The target is a YhcG N-terminal domain-containing protein, possibly just one domain of it.

Target sequence: MASEILTKAYQELLDDLKNRIRNARVRAANSVNRELILLYWQIGKTTLECQAEEGWGSKVIERLADDLRHEFSDMLGLSRANLFYMRVFAEAYPEEQIVQQLAGQIPWWHNVVTIASLKDPKLREWYIRAYIENGGAGRCFPIA

Starting binder: SEIEKIYKELKKALEIAFEITFEDVKDDKELIKEVEEIKKEYEEKAKKASPKEFIKLFFKVMDKLNRIFQPI

Co-folded model of the target and the binder:
């Protein structure tokens, strides 16, 4: 009787701690993701502005990628190809508020889907909201 | 059909994601192997996938690729 009660109380404590750890990890991952997406947007916006003002072409983006990878050699995501999509991303979402409130809530590759495959801004917003509402996994993504 | 159009667009987007990921990991032999395994499994499963099964596979693969960039 006392041993069974202690075992049940321990299991309830363990389950609660497991849920708290899982929730804390999810919040941390979401925060890291938001900061990464904002960084990518800022890089893209800067290159867009420099392209418009200075005539930066594809060779300049390639050099930028090389220089950034040299400085931040242990960071993934700074390839020439990825910098190209950061510029497309900033062109697609010209205001930081939309990134902070919406696109920053989903992983980068899903943002690449919106800008590479979904030309309609309303469809992009729908895709992002659908991903968020379905728990961030591909289990229940609605098909139109 | 709309489902076939979505399927084609998602397949294209996934191929773009693989191309970019390989460029980003090209100097890390362990990451190259990991991405190659993800791609091989995707290609084998995609051969037999219905359009609906492909969409589930798509999100699973995208999540795996995102974890390479954000392993936590």
């Amino acid at each position: 009787m006392a041993s069974e009660i202690l075992t049940k109380a321990y299991q309830e404590l363990l389950d609660d701690l497991k849920n708290r750890i899982r929730n804390a990890r999810v919040r941390a991952a979401n925060s890291v993701n938001r900061e990464l997406i904002l960084l990518y947007w800022q890089i893209g916006k800067t290159t867009l502005e420099c392209q418009a003002e200075e005539g930066w072409g594809s060779k300049v983006i390639e050099r930028l990628a090389d220089d950034l990878r040299h400085e931040f050699s242990d960071m993934l995501g700074l390839s020439r190809a990825n910098l190209f999509y950061m510029r497309v991303f900033a062109e697609a979402y010209p205001e930081e508020q939309i990134v902070q409130q919406l696109a920053g809530q989903i992983p980068w590759w899903h943002n690449v889907v919106t800008i590479a495959s979904l030309k309609d801004p309303k469809l992009r917003e729908w895709y992002i909201r659908a991903y968020i509402e379905n728990g961030g996994a591909g289990r229940c993504f609605p098909i139109a | 059909s709309e489902i076939e159009k979505i399927y084609k667009e998602l397949k294209k987007a996934l191929e773009i994601a693989f191309e970019i990921t390989f460029e980003d990991v090209k100097d890390d032999k362990e990451l190259i192997k990991e991405v190659e395994e993800i791609k091989k499994e995707y290609e084998e499963k995609a051969k037999k996938a219905s359009p609906k099964e492909f969409i589930k596979l798509f999100f699973k693969v995208m999540d795996k690729l995102n974890r390479i960039f954000q392993p936590i």

The design is a 72-residue minibinder that meets the target with its first and third helices. On helix 1, A13, A17 and I20 rest against target V113, W109 and Y85, while D24 hydrogen-bonds to the target's G77–S79 loop. On helix 3, F59, M62, N66 and F69 cover a surface that includes target W109, H110, Y127 and Y131.

All structures and binding outcomes here are computed, not measured. Each trial makes one replacement in the binder and is compared with the baseline, the best design so far.

## Trial 1: position 71

What does P to Q at position 71, at the end of helix 3, do?

Result: Predicted binding is improved, and Q71 joins the baseline. Neither residue holds a steady target contact, but the binder shifts. Its I6 and L10 gain target W126, and its E9 trades a hydrogen bond to S117 for packing on L123. Its I16 and I20 leave target Y85 and N82, respectively. Removing proline may let the helix end settle differently.

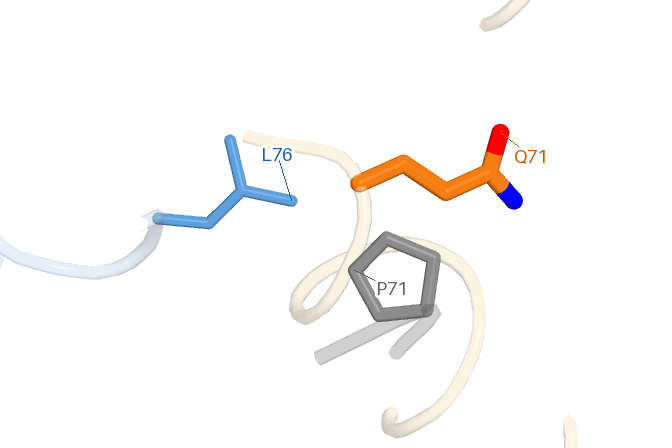
P to Q at position 71 near target L76, with the old binder laid onto the new pose, the old side chain gray, the new orange and target residues blue. Dashes in these pictures mark polar contacts in a single prediction; the text goes by what most predictions agree on, which may be fewer bonds.

## Trial 2: position 65

What follows from L to S at position 65 in helix 3?

Result: Predicted binding is greatly reduced. L65 only grazes target W109, yet with serine the binder finds no reliable placement. Leucine may support the binder's own fold, which a small polar residue would do poorly.

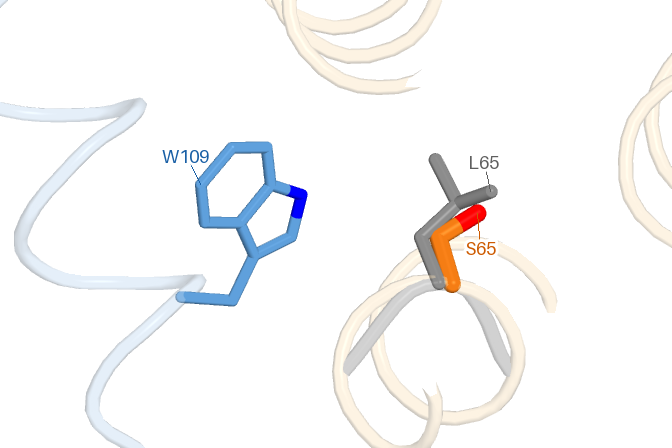
L to S at position 65 near target W109, with the variant laid onto the earlier pose.

## Trial 3: position 24

How does D to I at position 24 in helix 1 fare?

Result: The replacement reduces predicted binding. In the baseline, D24 packs against target Y85 and hydrogen-bonds to it. Isoleucine cannot make that bond and only brushes target A81, Y85 and W109, so the polar link probably matters.

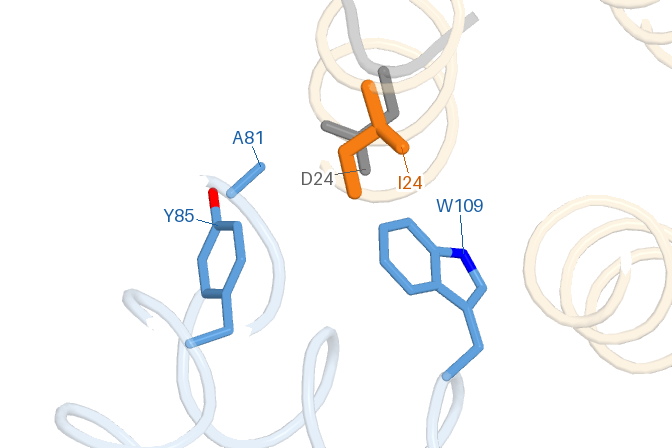
D to I at position 24, with target A81, Y85 and W109.

## Trial 4: position 10

What about L to M at position 10 in helix 1?

Result: Predicted binding is essentially unchanged, so L10 stays. Methionine keeps leucine's contact with target W126 and also reaches Y127. Either nonpolar side chain seems to suit these rings.

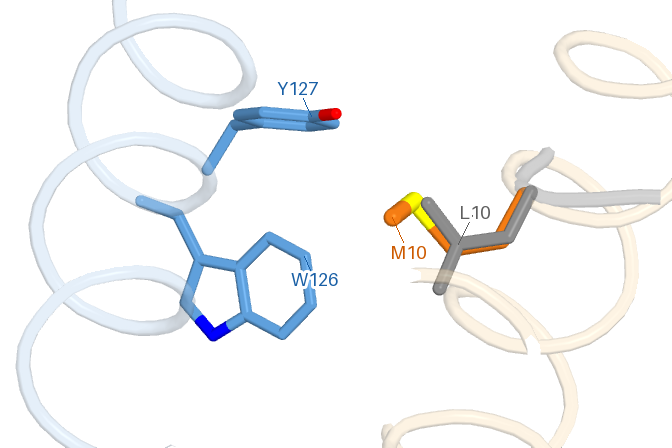
L to M at position 10, with target W126 and Y127.

## Trial 5: position 6

Does I to L at position 6, early in helix 1, matter?

Result: Predicted binding holds about level, and I6 stays. Leucine still lies against target W126 and adds I143, while binder F59 gains W126 and loses N134. The exact branching appears unimportant.

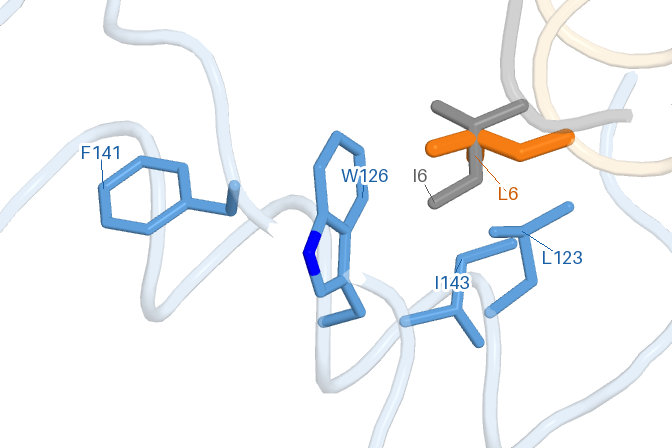
I to L at position 6, with target L123, W126, F141 and I143.

## Trial 6: position 59

What happens with F to Y at position 59 in helix 3?

Result: Predicted binding is reduced. F59 packs against target Y127, A130, Y131 and N134. Tyrosine hydrogen-bonds to the Y127 backbone and reaches F141, but gives up A130 and N134, and binder L10 leaves target W126. Accommodating the hydroxyl may pull the ring from a better seat.

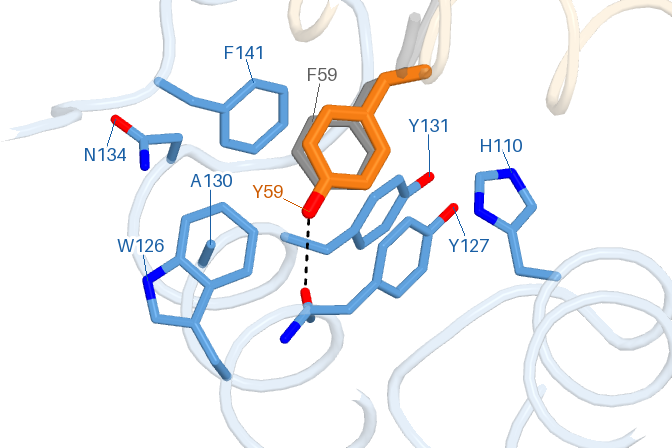
F to Y at position 59, with target residues including Y127, A130, Y131, N134 and F141.

## Trial 7: position 6

How does I to M at position 6 compare?

Result: There is little change in predicted binding, and I6 remains. Methionine keeps target W126 and extends to L123. All the nonpolar residues tried here cover W126, which may be enough.

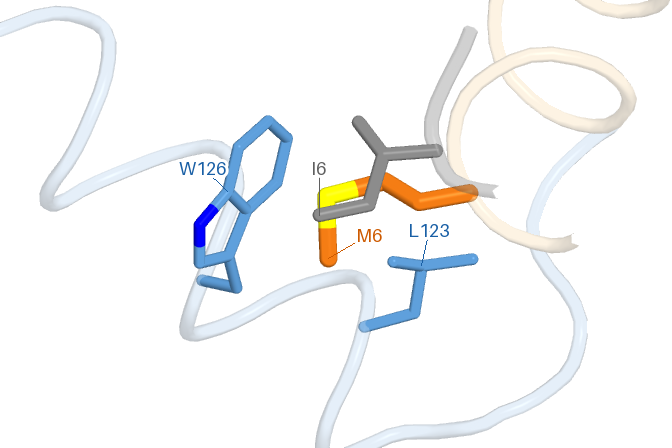
I to M at position 6, with target L123 and W126.

## Trial 8: position 67

What does R to G at position 67 in helix 3 do?

Result: Predicted binding stays about the same, and R67 is retained. Arginine only skims target I143, and glycine has no lasting contact, suggesting that this side chain contributes little.

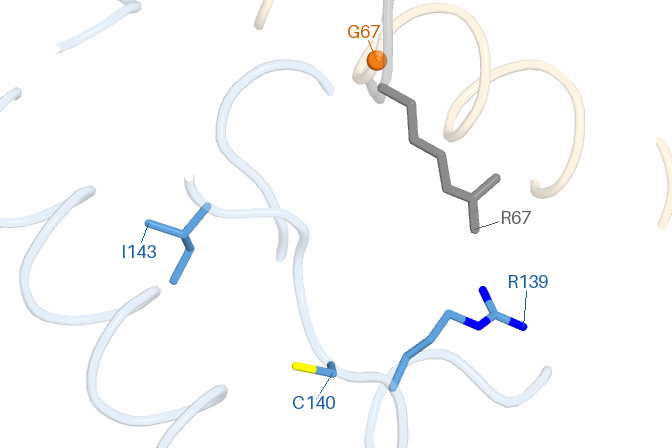
R to G at position 67, with target R139, C140 and I143.

## Trial 9: position 13

What comes of A to F at position 13 in helix 1?

Result: Predicted binding is sharply reduced. Alanine lightly touches target V113, S117 and L118. Phenylalanine presses on these plus T114 and Y127, while binder E9 loses target L123. Despite its wider contacts, the ring probably crowds a close approach between the proteins.

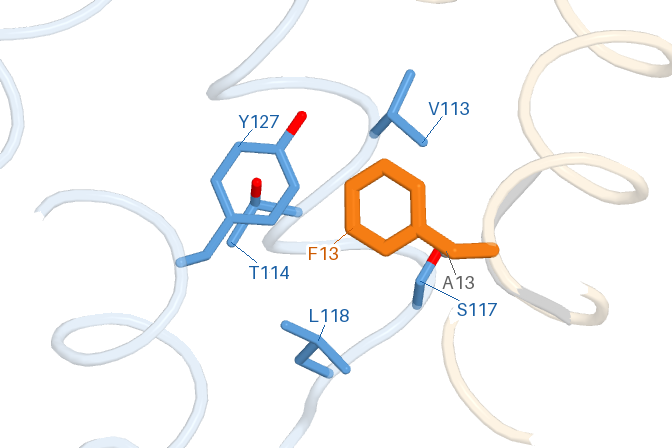
A to F at position 13, with target V113, T114, S117, L118 and Y127.

## Trial 10: position 69

How does F to K at position 69, late in helix 3, fare?

Result: Predicted binding is about unchanged, so F69 stays. Phenylalanine contacts target N82, W108 and W109, whereas lysine keeps only W109, perhaps through its nonpolar stem. An aromatic ring seems dispensable here.

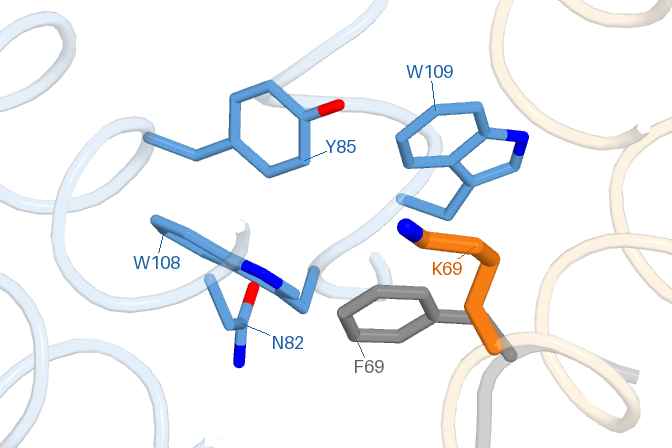
F to K at position 69, with target N82, Y85, W108 and W109.

## Trial 11: position 59

What about F to H at position 59?

Result: This greatly reduces predicted binding. Histidine keeps target Y127 but loses A130, Y131 and N134, and binder L10 leaves target W126. The smaller, more polar ring apparently covers this patch poorly.

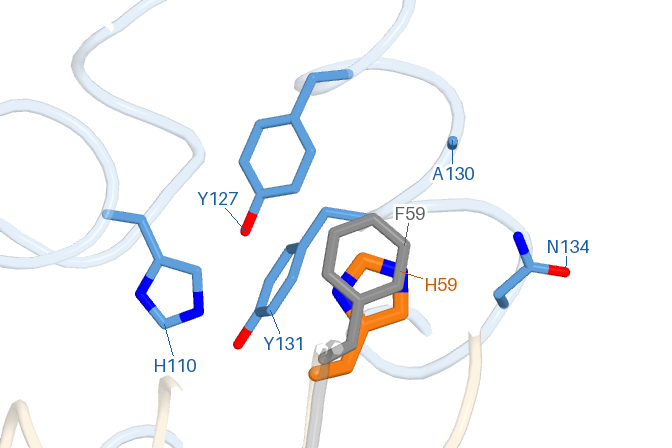
F to H at position 59, with target H110, Y127, A130, Y131 and N134.

## Trial 12: position 58

What follows from F to V at position 58 in helix 3?

Result: Predicted binding is much reduced. F58 rests on target Y127, but valine makes no steady contact. The binder shifts, its I6, E9 and L10 leaving target W126 and L123, and its E9 and A13 settling on S117 and V113. The large ring may brace the baseline pose.

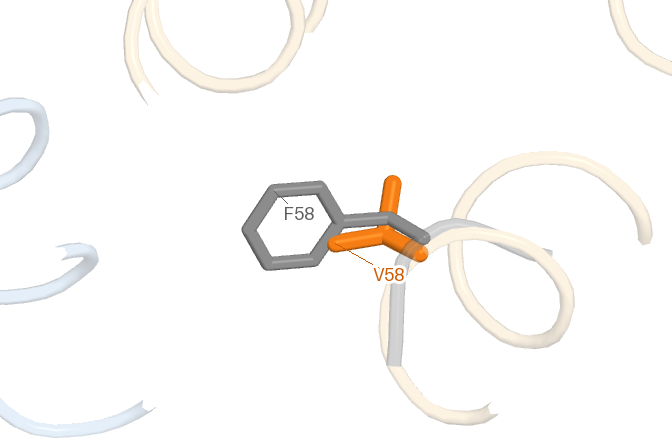
F to V at position 58, with the old binder laid onto the new pose and no target residue close enough to draw.

## Trial 13: position 62

What does M to A at position 62 in helix 3 do?

Result: A large reduction in predicted binding follows. M62 packs against target H110 and V113, and with alanine no dependable pose emerges. A methyl group probably leaves a gap in the middle of the interface.

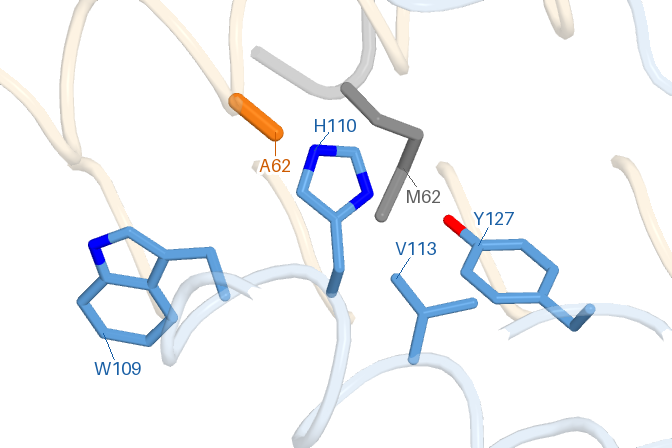
M to A at position 62, with target W109, H110, V113 and Y127.

## Trial 14: position 59

How does F to W at position 59 compare?

Result: Predicted binding is essentially unchanged, and F59 stays. Tryptophan preserves the contacts with target Y127, A130, Y131 and N134, unlike tyrosine or histidine. Binder L10 loses target W126 here too, so coverage of this patch better explains the differences among the rings.

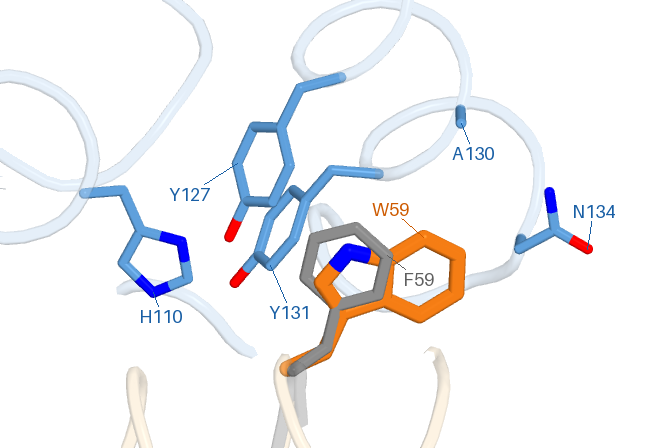
F to W at position 59, with target H110, Y127, A130, Y131 and N134.

## Trial 15: position 13

What happens with A to V at position 13?

Result: Predicted binding hardly moves, so A13 remains. Valine turns alanine's light touch on target S117 and L118 into firmer packing. The space seems to admit modest growth, though not a phenylalanine.

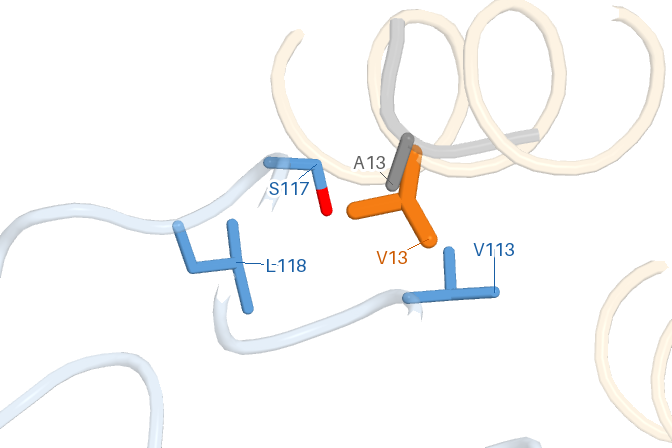
A to V at position 13, with target V113, S117 and L118.

## Trial 16: position 9

What comes of E to F at position 9 in helix 1?

Result: Predicted binding is reduced. Glutamate lies against target L123, whereas phenylalanine contacts L118 instead. Binder L10 loses target W126, and binder D63 loses its hydrogen bond to target Y131. The bulky ring may disturb how both helices sit.

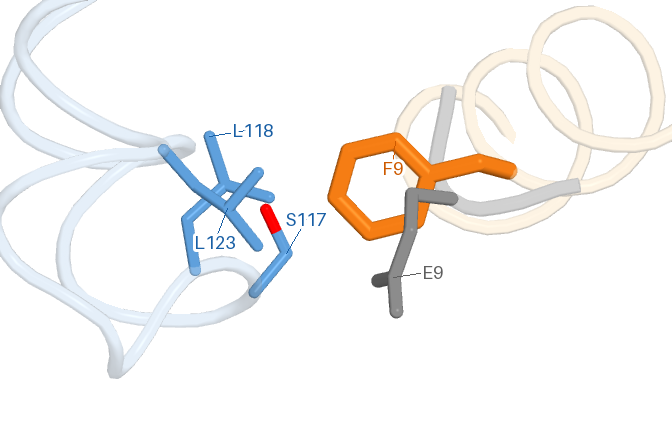
E to F at position 9, with target S117, L118 and L123.

## Trial 17: position 63

How does D to L at position 63 in helix 3 fare?

Result: Predicted binding is strongly reduced. D63 hydrogen-bonds to target H110 and Y131 and packs against Y131 and C140. Leucine holds no steady contact, the pose shifts, and binder F59 and F69 lose target N134 and W108, respectively. The aspartate's bonds likely fix helix 3 in place.

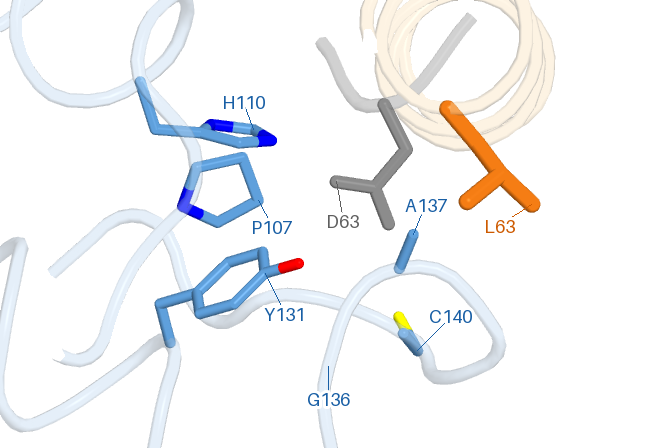
D to L at position 63, with target residues including H110, Y131 and C140.

## Trial 18: position 9

What does E to I at position 9 do?

Result: It improves predicted binding, and I9 enters the baseline. Like glutamate, isoleucine packs on target L123. An uncharged, compact side chain plausibly suits that leucine better, without phenylalanine's bulk. Binder I20 also gains target Y85, but it does so with F9 too.

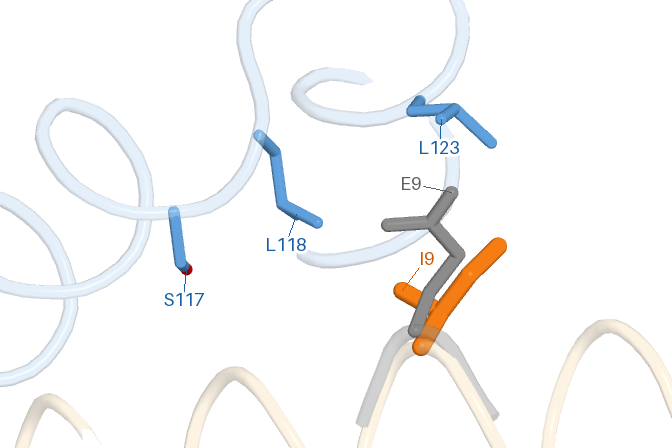
E to I at position 9, with target S117, L118 and L123.

## Trial 19: position 69

What about F to M at position 69?

Result: Predicted binding is improved, and M69 is kept. Methionine retains target W109 but drops N82 and W108, and binder I20 leaves target Y85. The contacts alone do not explain the gain. A flexible, uncharged chain may fit W109 better than a rigid ring or a charged lysine, though lysine was tried on an earlier baseline.

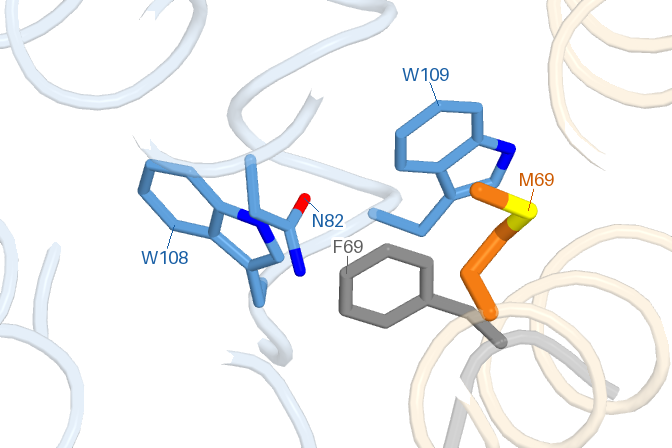
F to M at position 69, with target N82, W108 and W109.

## What the target wants

The best design carries Q71, I9 and M69. Its predicted binding is greatly improved over the start, and its interface is modelled with confidence.

Final binder: SEIEKIYKILKKALEIAFEITFEDVKDDKELIKEVEEIKKEYEEKAKKASPKEFIKLFFKVMDKLNRIMQQI

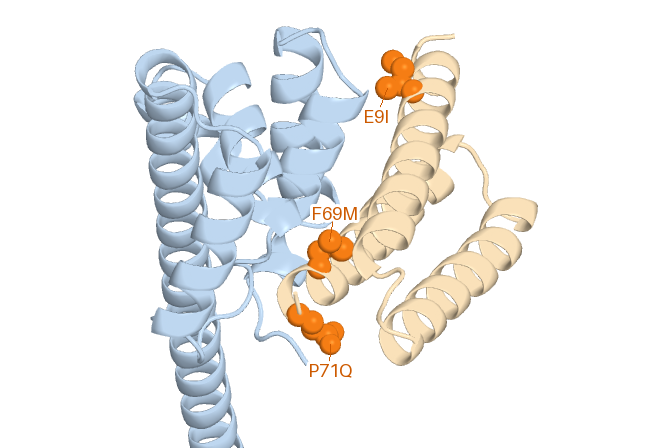
The final complex, with the target pale blue, the binder pale orange and side chains that differ from the start as orange spheres.

On helix 3, the predictions favor F58 against target Y127, F or W at 59 across target Y127, A130, Y131 and N134, and M62 against target W109, H110 and V113. Binder I20, T21, N66 and M69 also gather around target W109. On helix 1, they favor nonpolar residues at 6 and 10 against target W126, isoleucine at 9 against L123, and a small residue at 13.

They also favor two polar anchors, D24 for target Y85 and D63 for target H110 and Y131. Leucine at 65 and glutamine at 71 appear to help indirectly, while the side chain at 67 matters little.

The predictions argue against phenylalanine at 9 or 13, tyrosine or histidine at 59, nonpolar replacements for either anchor, and small side chains at 58, 62 or 65.